User: The target is a SnoaL-like domain-containing protein from Actinomycetes.

Target sequence: MTAQTRETVQAYHRARFDGDVTAAAAELAGTFTFRSPLIESADTRGHLDGLAAFVGIVTGVDLISELYGETEATLVYDVHTATPVGTQHTAEHFRLRDGKIEAITLIFDATRWHPLMAAVQR

Starting nanobody: QLQLVESGGGLVQAGGSLRLSCTASGSSIGMGWFRQGPGKEREFVASIWNIDGDTYYADSVKGRFTISRDNAKNTLYLQMNSLKSEDTAVYYCAALYFDSAGFAYGHWGKGTRVTVSS

Computed backbone of the complex, before any changes:
């Protein structure tokens, strides 16, 4: 269980920041849900679309800590971005079911992201 | 809606220079250049943001490429100097921002091809 949890989460983490959305999606359960300080709730499609866009402006990721349980995991890492936000200090909690990720909760300070959230002008 | 049209690509010798342009039908809080080389995934090249006016570059192009814009013309530029064969790619202009759902929204142009010959 813990070894499977580690394998699944590590595969997901690597795939998403390599920009391999298909490989990342393979680690998600059919019941997958996602939330962050910027997103109240998203299903798999919404999460993967957002992830693909976000990874495009990521210039580096520094993994700080990994903690694995039987059906959950927590990663702490810094995401360096090509935006005015700069580096995002991130904690990410994973809940797993049957060896697949069924829920992700991101935890980070959204204060610097809010000014960047603007509608496209016509 | 928002339309982005890239131009300025072409064939250039290694060590040469090119200037890419991107004309936008509107504005966004951030704009950037991305590229996709043969058999490679699309990668970030440079971005510029209205909030702070700051520019950001991929390590592979720092010191050689300069992103800029003319807000009066809604035009984004990429000055590419000291070109290398590794810079061969289709270059895409993108409008960058986050919507209320938290997604980074990229409106992508059709791209302009840059080929650097040795």
């Amino acid at each position: 269980m813990t070894a499977q949890t580690r394998e699944t989460v590590q595969a997901y983490h690597r795939a998403r920041f390599d920009g391999d959305v298909t490989a990342a999606a393979a680690e998600l359960a059919g019941t997958f849900t996602f939330r962050s300080p910027l997103i109240e709730s998203a299903d798999t499609r919404g999460h993967l679309d957002g992830l693909a866009a976000f990874v495009g402006i990521v210039t580096g990721v520094d993994l700080i800590s990994e903690l694995y349980g039987e059906t959950e995991a927590t990663l702490v890492y810094d995401v360096h971005t090509a935006t005015p936000v700069g580096t995002q200090h991130t904690a990410e909690h994973f809940r797993l079911r049957d060896g697949k990720i069924e829920a992700i909760t991101l935890i980070f300070d959204a204060t610097r992201w809010h000014p960047l959230m603007a509608a496209v002008q016509r | 809606q928002l339309q982005l049209v890239e131009s300025g690509g072409g064939l250039v010798q290694a060590g040469g220079s090119l200037r890419l342009s991107c004309t936008a039908s509107g504005s966004s809080i951030g704009m950037g250049w991305f590229r996709q080389g043969p058999g490679k995934e699309r990668e970030f090249v440079a971005s510029i943001w209205n909030i702070d006016g700051d520019t950001y570059y991929a390590d592979s192009v720092k010191g050689r490429f300069t992103i800029s814009r003319d807000n009066a013309k809604n035009t984004l530029y990429l000055q590419m100097n000291s070109l290398k064969s590794e810079d061969t790619a289709v270059y895409y202009c993108a409008a960058l921002y986050f919507d209320s759902a938290g997604f980074a929204y990229g409106h992508w142009g059709k791209g302009t091809r840059v080929t650097v010959s040795s």

Advisor: All structures here are modeled, so every effect on binding is a prediction rather than a measurement.

User: Numbering sequentially along each chain, what does Phe103Arg do in the binder?

Advisor: It ranks worse than the starting design. The binder's Phe103 only grazes target Gly50, yet with arginine the complex has no reliable pose. A charged side chain may suit this spot poorly, but there are no trustworthy new contacts to confirm that.

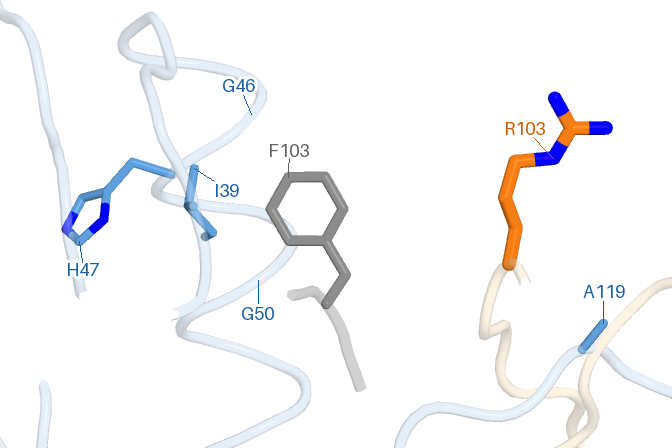
Phe103Arg laid onto the earlier pose, with the old side chain gray, the new one orange, and target Ile39, Gly46, His47, Gly50 and Ala119 blue. Dashes in these pictures mark polar contacts in a single prediction; only those that persist from model to model count as bonds in the text.

User: What about Asn50Trp together with Phe103Arg?

Advisor: The pair also ranks worse. Binder Asn50 has no stable contact to lose, and where the tryptophan would sit is unclear because the mutant cannot be placed with confidence. Adding it does not rescue the arginine mutant.

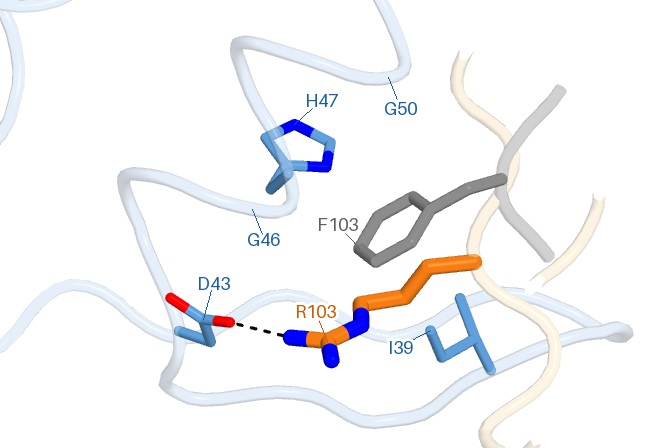
Phe103Arg near target Ile39, Asp43, Gly46, His47 and Gly50.

User: And Phe103Gln alone?

Advisor: Glutamine ranks worse too. The light touch on target Gly50 again gives way to an uncertain pose. Since glutamine is neutral, charge alone cannot explain both results; losing the hydrophobic ring is a plausible common cause.

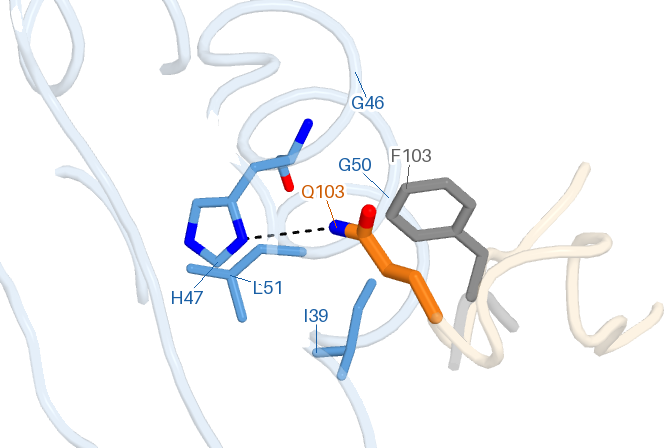
Phe103Gln near target Ile39, Gly46, His47, Gly50 and Leu51.

User: How do Asn50Trp, Phe103Arg and Gly106Asn fare together?

Advisor: They rank worse than the start. Binder Gly106, like Asn50, has no lasting contact with the target, and no dependable pose emerges for the mutant. It shares the loss of Phe103 with the earlier mutants, though the effects of its mutations cannot be separated.

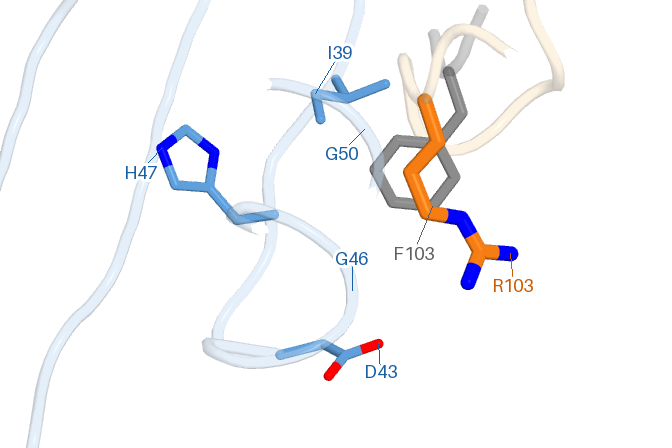
Phe103Arg in the triple mutant, with target Ile39, Asp43, Gly46, His47 and Gly50.

User: What happens with Trp49Phe, Tyr97Trp and Asp99Ser?

Advisor: This mutant ranks worse, so the start remains the incumbent. There, binder Trp49 hydrogen-bonds to the backbone of target Ala82 and rests against Thr83 and Pro84. Binder Tyr97 lies against target Val120, and binder Asp99 brushes target Met117. Phenylalanine lacks tryptophan's ring NH and cannot donate that bond. This may contribute, but the mutant's pose is uncertain and no mutation can be singled out.

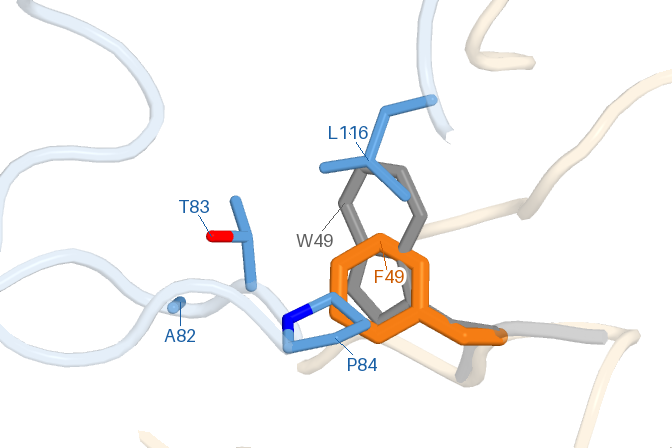
Trp49Phe laid onto the earlier pose, with target Ala82, Thr83, Pro84 and Leu116.

User: What about Asn50Trp, Ala101Gly and Tyr105Leu?

Advisor: This combination ranks far better and becomes the incumbent. Binder positions 50 and 105 previously have no steady partner; now Trp50 lies against target Gln121 and Leu105 against target Ala53. Binder Ala101 grazes target Leu38 and Ile39, whereas the glycine grazes Ile39, Gly46 and Gly50.

The pose also shifts. Binder Ser28 gains a backbone-to-backbone hydrogen bond with target Gln121, while binder Ile29 and Ile51 reach target Met117 and Pro84, respectively. Binder Tyr97 leaves target Val120, and binder Phe98 leaves target Leu116. The new seating probably matters, but the credit belongs to the three mutations as a set.

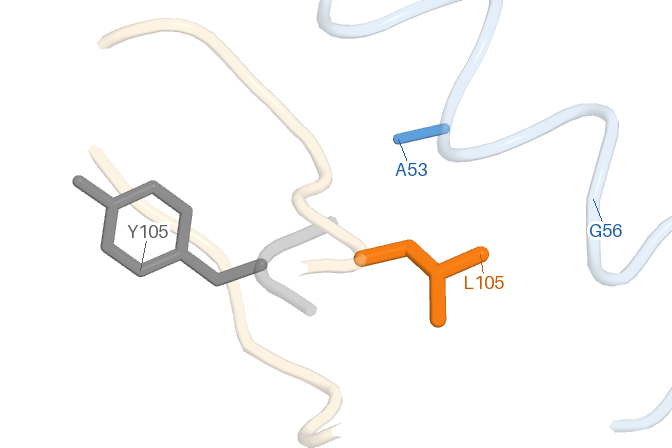
Tyr105Leu with target Ala53 and Gly56.

User: On that incumbent, what does Ala104Leu do?

Advisor: It ranks about the same and is not kept. Alanine just reaches target Ala53, while leucine covers Ala53, Phe54 and Ile57. However, binder Phe103 gives up those same helix residues and moves to target Ile39 and Gly46. Binder Ile29 also picks up target Leu116. One hydrophobic side chain replaces another on the helix, which may explain the tie.

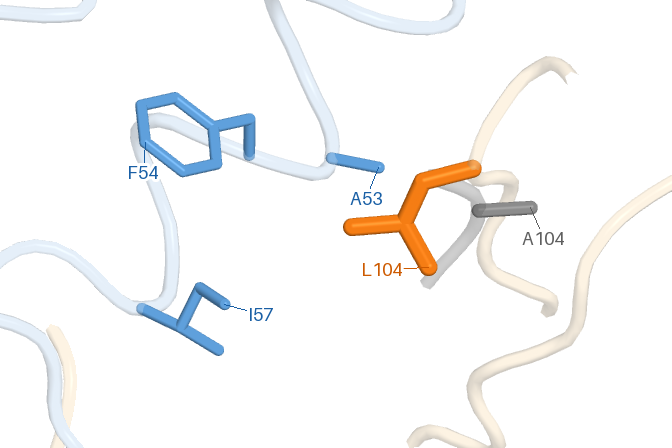
Ala104Leu with target Ala53, Phe54 and Ile57.

User: And Asp54Ser with Gly106Asn?

Advisor: The pair ranks better, and both mutations carry forward. Binder Asp54 has no stable contact, while serine lightly touches target Pro84. Binder position 106 makes no steady contact with either side chain. Removing a charge near a nonpolar proline could help, but the contacts explain little and neither mutation is tested alone.

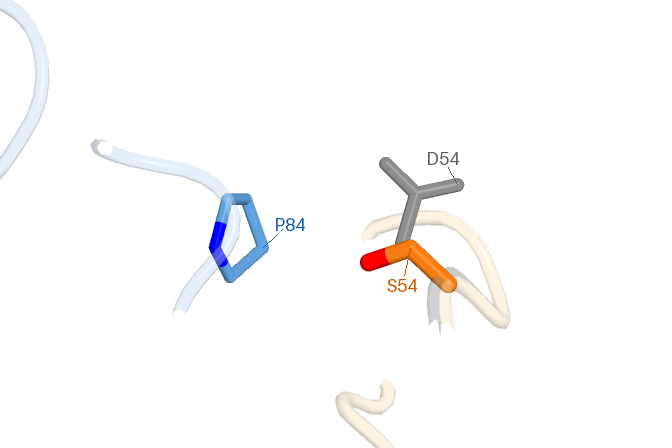
Asp54Ser beside target Pro84.

User: How does Ile29Phe compare?

Advisor: It ranks far worse than the incumbent. Isoleucine sits against target Met117 and Val120; phenylalanine keeps Val120 but trades Met117 for Leu116. Binder Ser27 gains contact with target Gln121, while binder Trp49 loses target Ile57. The larger, rigid ring seems to disturb the fit beyond its own neighborhood.

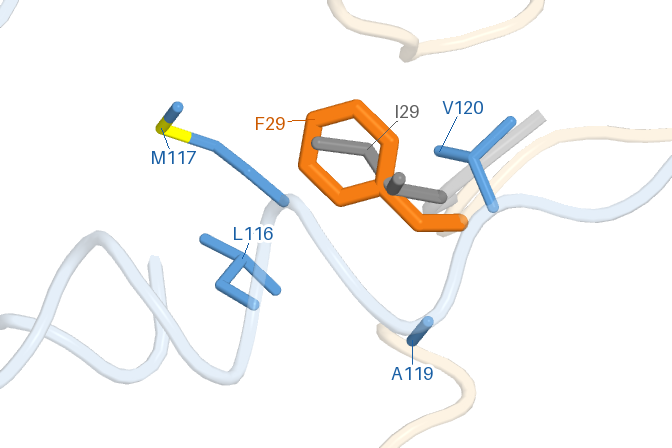
Ile29Phe with target Leu116, Met117, Ala119 and Val120.

User: What comes of Trp50Glu plus Phe103Tyr?

Advisor: That mutant ranks worse. Glutamate loses the tryptophan's contact with target Gln121. Tyrosine leaves the phenylalanine's site on target Ala53, Phe54 and Ile57 for Ile39, Gly46, His47 and Gly50, hydrogen-bonding to the His47 backbone.

As the pose shifts, binder Ile29, Asp52 and Phe98 gain target Ala119, Pro84 and Leu116, respectively. But binder Ser28 loses its bond to target Gln121, and binder Ile29 leaves target Met117 and Val120. These losses may outweigh the gains, though either mutation could be responsible.

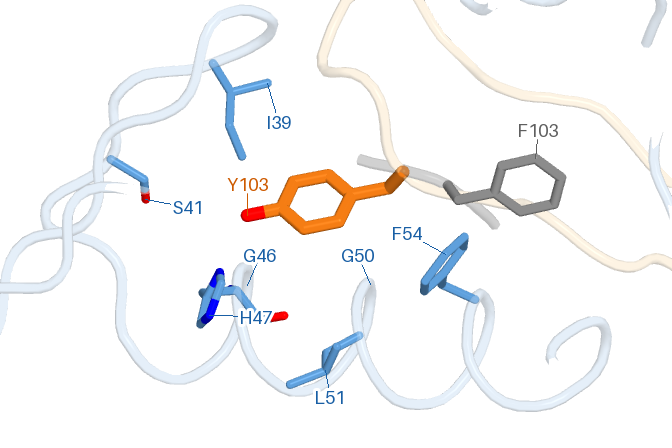
Phe103Tyr with target residues including Ile39, Gly46, His47, Gly50 and Phe54.

User: What about Gly26Tyr with Phe103Trp?

Advisor: Together they rank far worse. Binder Gly26 skims target Gln121 and Arg122, whereas tyrosine finds no steady partner. Binder Trp103 retains target Ala53, Phe54 and Ile57 and adds Trp113. Elsewhere, binder Ile29 gains target Leu116 but loses Val120, binder Trp49 loses target Ile57, and binder Ser28 no longer bonds to target Gln121. Extra local packing apparently fails to repay the wider disruption, whichever mutation causes it.

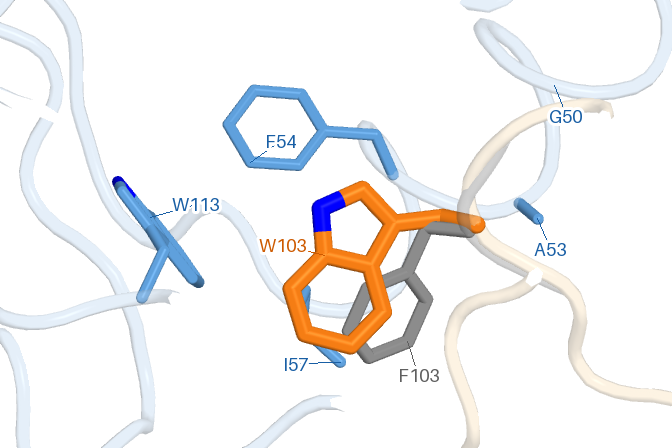
Phe103Trp with target Gly50, Ala53, Phe54, Ile57 and Trp113.

User: What does Ala104Leu do now that the binder carries Ser54 and Asn106?

Advisor: Here it ranks better and joins the incumbent. In place of alanine's slight touch on target Ala53, leucine nestles against Phe54 and Ile57. Binder Phe103 yields those two residues and takes up target Ile39 and Gly46, while binder Ile29 exchanges target Met117 for Leu116.

Leucine plausibly suits this hydrophobic helix face and frees the ring to cover the adjacent surface. Still, a similar rearrangement gives a tie on the earlier background, and the contacts do not clearly explain the difference.

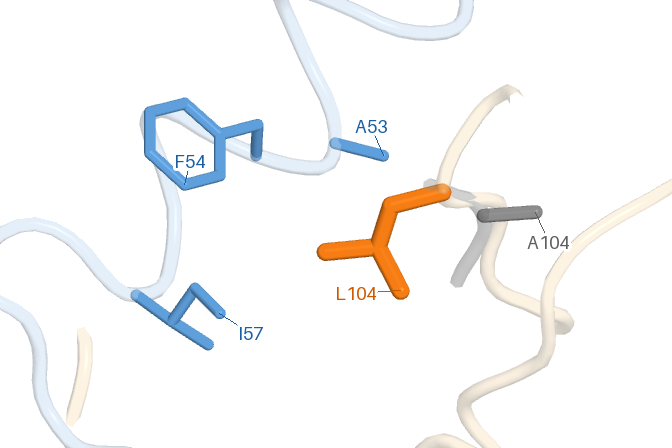
Ala104Leu on this background, with target Ala53, Phe54 and Ile57.

User: How does Trp49His fare?

Advisor: Histidine ranks far worse. In the incumbent, Trp49 spans target Ile57, Ala82, Thr83, Pro84 and Leu116 and hydrogen-bonds to the Ala82 backbone. The mutant has no reliable pose. Histidine can also donate a hydrogen bond, but it is smaller and more polar, so tryptophan's reach and broad nonpolar face probably matter.

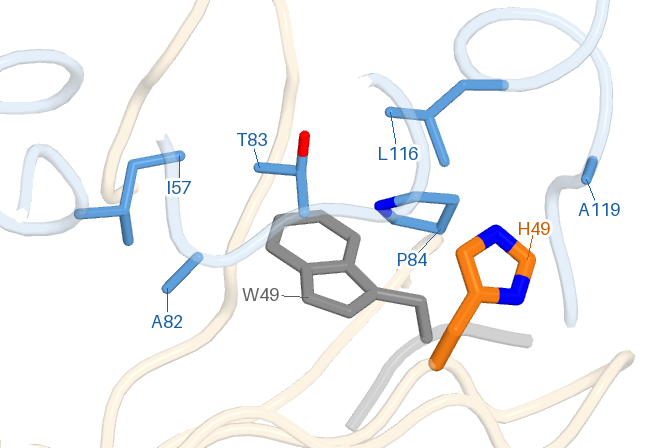
Trp49His laid onto the earlier pose, with target Ile57, Ala82, Thr83, Pro84, Leu116 and Ala119.

User: And Ser54Met?

Advisor: It ranks worse, so serine stays. The faint contact with target Pro84 disappears, and the longer methionine finds nothing steady in return. So small a contact change leaves the result largely unexplained.

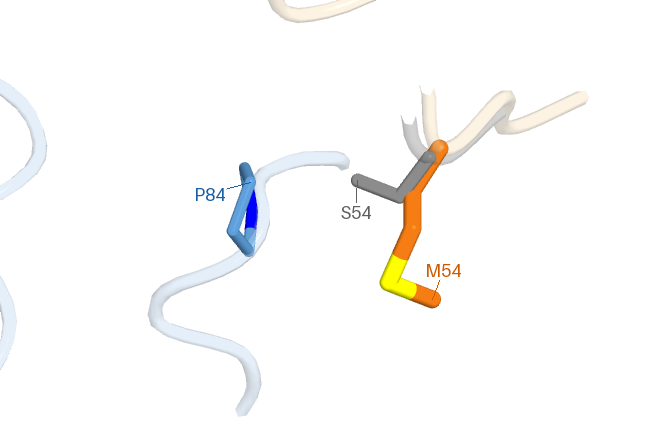
Ser54Met beside target Pro84.

User: What is the effect of Gly30Ala?

Advisor: The mutant ranks far worse. Neither residue contacts the target consistently, yet binder Ser28 loses its bond to target Gln121, binder Ser47 loses its bond to the target Ala82 backbone, and binder Trp49 stops packing against that alanine. Glycine fits tight spaces and allows backbone angles that other residues resist, so the added methyl may distort the binder's own surface.

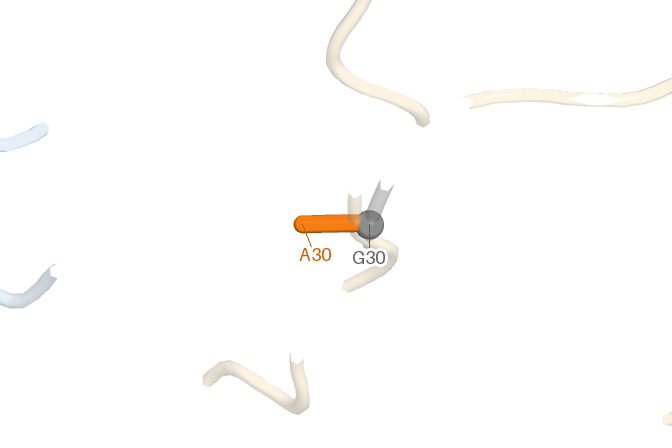
Gly30Ala, with no target residue close enough to be drawn.

User: What about Ser28Thr and Ile51Leu?

Advisor: This pair ranks worse. Threonine keeps the backbone bond with target Gln121, and leucine meets target Pro84, Pro115, Leu116 and Ala119 just as isoleucine does. Altered branching could affect the fit, but the contacts offer no explanation.

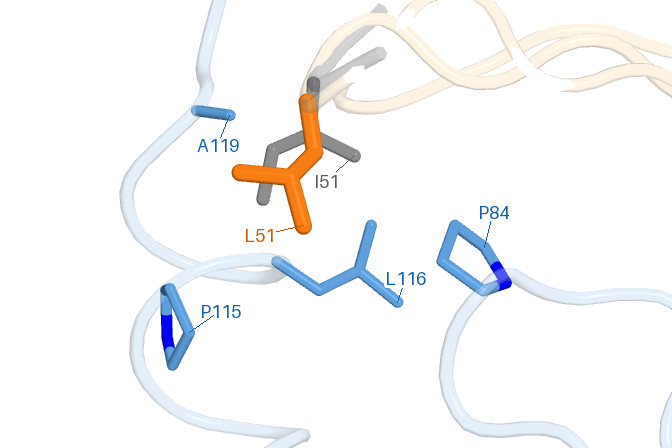
Ile51Leu with target Pro84, Pro115, Leu116 and Ala119.

User: And Ser28Arg?

Advisor: Arginine ranks far worse. The backbone bond with target Gln121 gives way to a glancing contact with Val120, and binder Arg69 also loses its hydrogen bond to target Gln121. Although serine bonds through its backbone, a long, charged side chain may keep that backbone from settling into place.

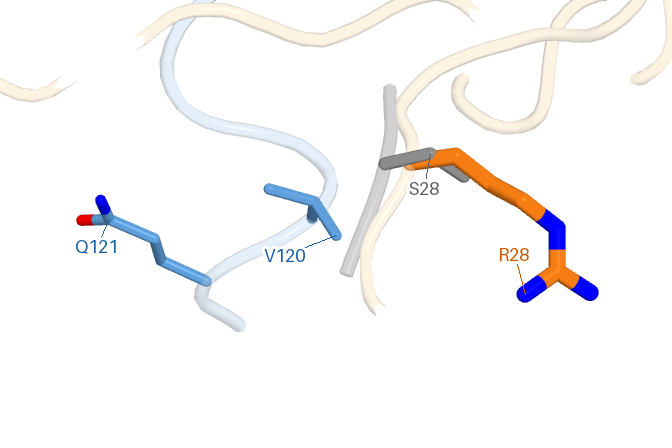
Ser28Arg with target Val120 and Gln121.

User: Which design ranks best overall?

Advisor: The incumbent carrying Asn50Trp, Asp54Ser, Ala101Gly, Ala104Leu, Tyr105Leu and Gly106Asn. It ranks far better than the start, and its interface is predicted with confidence.

Final sequence: QLQLVESGGGLVQAGGSLRLSCTASGSSIGMGWFRQGPGKEREFVASIWWIDGSTYYADSVKGRFTISRDNAKNTLYLQMNSLKSEDTAVYYCAALYFDSGGFLLNHWGKGTRVTVSS

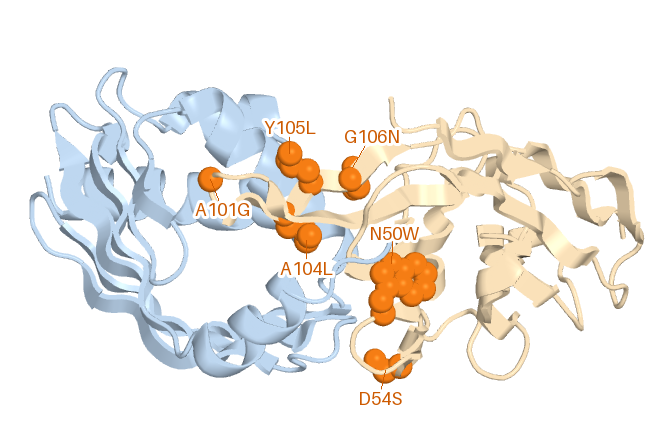
The whole final complex, with the target pale blue, the binder pale orange and side chains that differ from the start as orange spheres.

User: What does this target want from a binder?

Advisor: The predictions favor a broad hydrophobic surface pinned by hydrogen bonds to the target's backbone. At its center, binder Trp49 bridges the target's Ala82 to Pro84 loop and the helix residues Ile57 and Leu116. Binder Ser47, Trp49 and Tyr56 bond to that loop's backbone, while binder Phe44 and Ile51 pack against the loop. Binder Phe34 covers target Gly56, and binder Phe98 covers target Trp113 and Met117.

Near the target's C terminus, the favored binder has a small Ser28, an aliphatic Ile29 and glycine at 30, with its Ser28, Trp50 and Arg69 all holding target Gln121. Elsewhere, the predictions favor binder Phe103 against target Ile39, Gly46, His47 and Gly50 and, on the final background, binder Leu104 against target Phe54 and Ile57. The binder's Trp50, Gly101 and Leu105 are supported as a group, as are its Ser54 and Asn106.

On the binder, they disfavor a smaller ring at 49, arginine or glutamine at 103, methionine at 54 and added bulk at 28 to 30. Every mutant that trades away the backbone bond to target Gln121 ranks worse, even when it gains other contacts.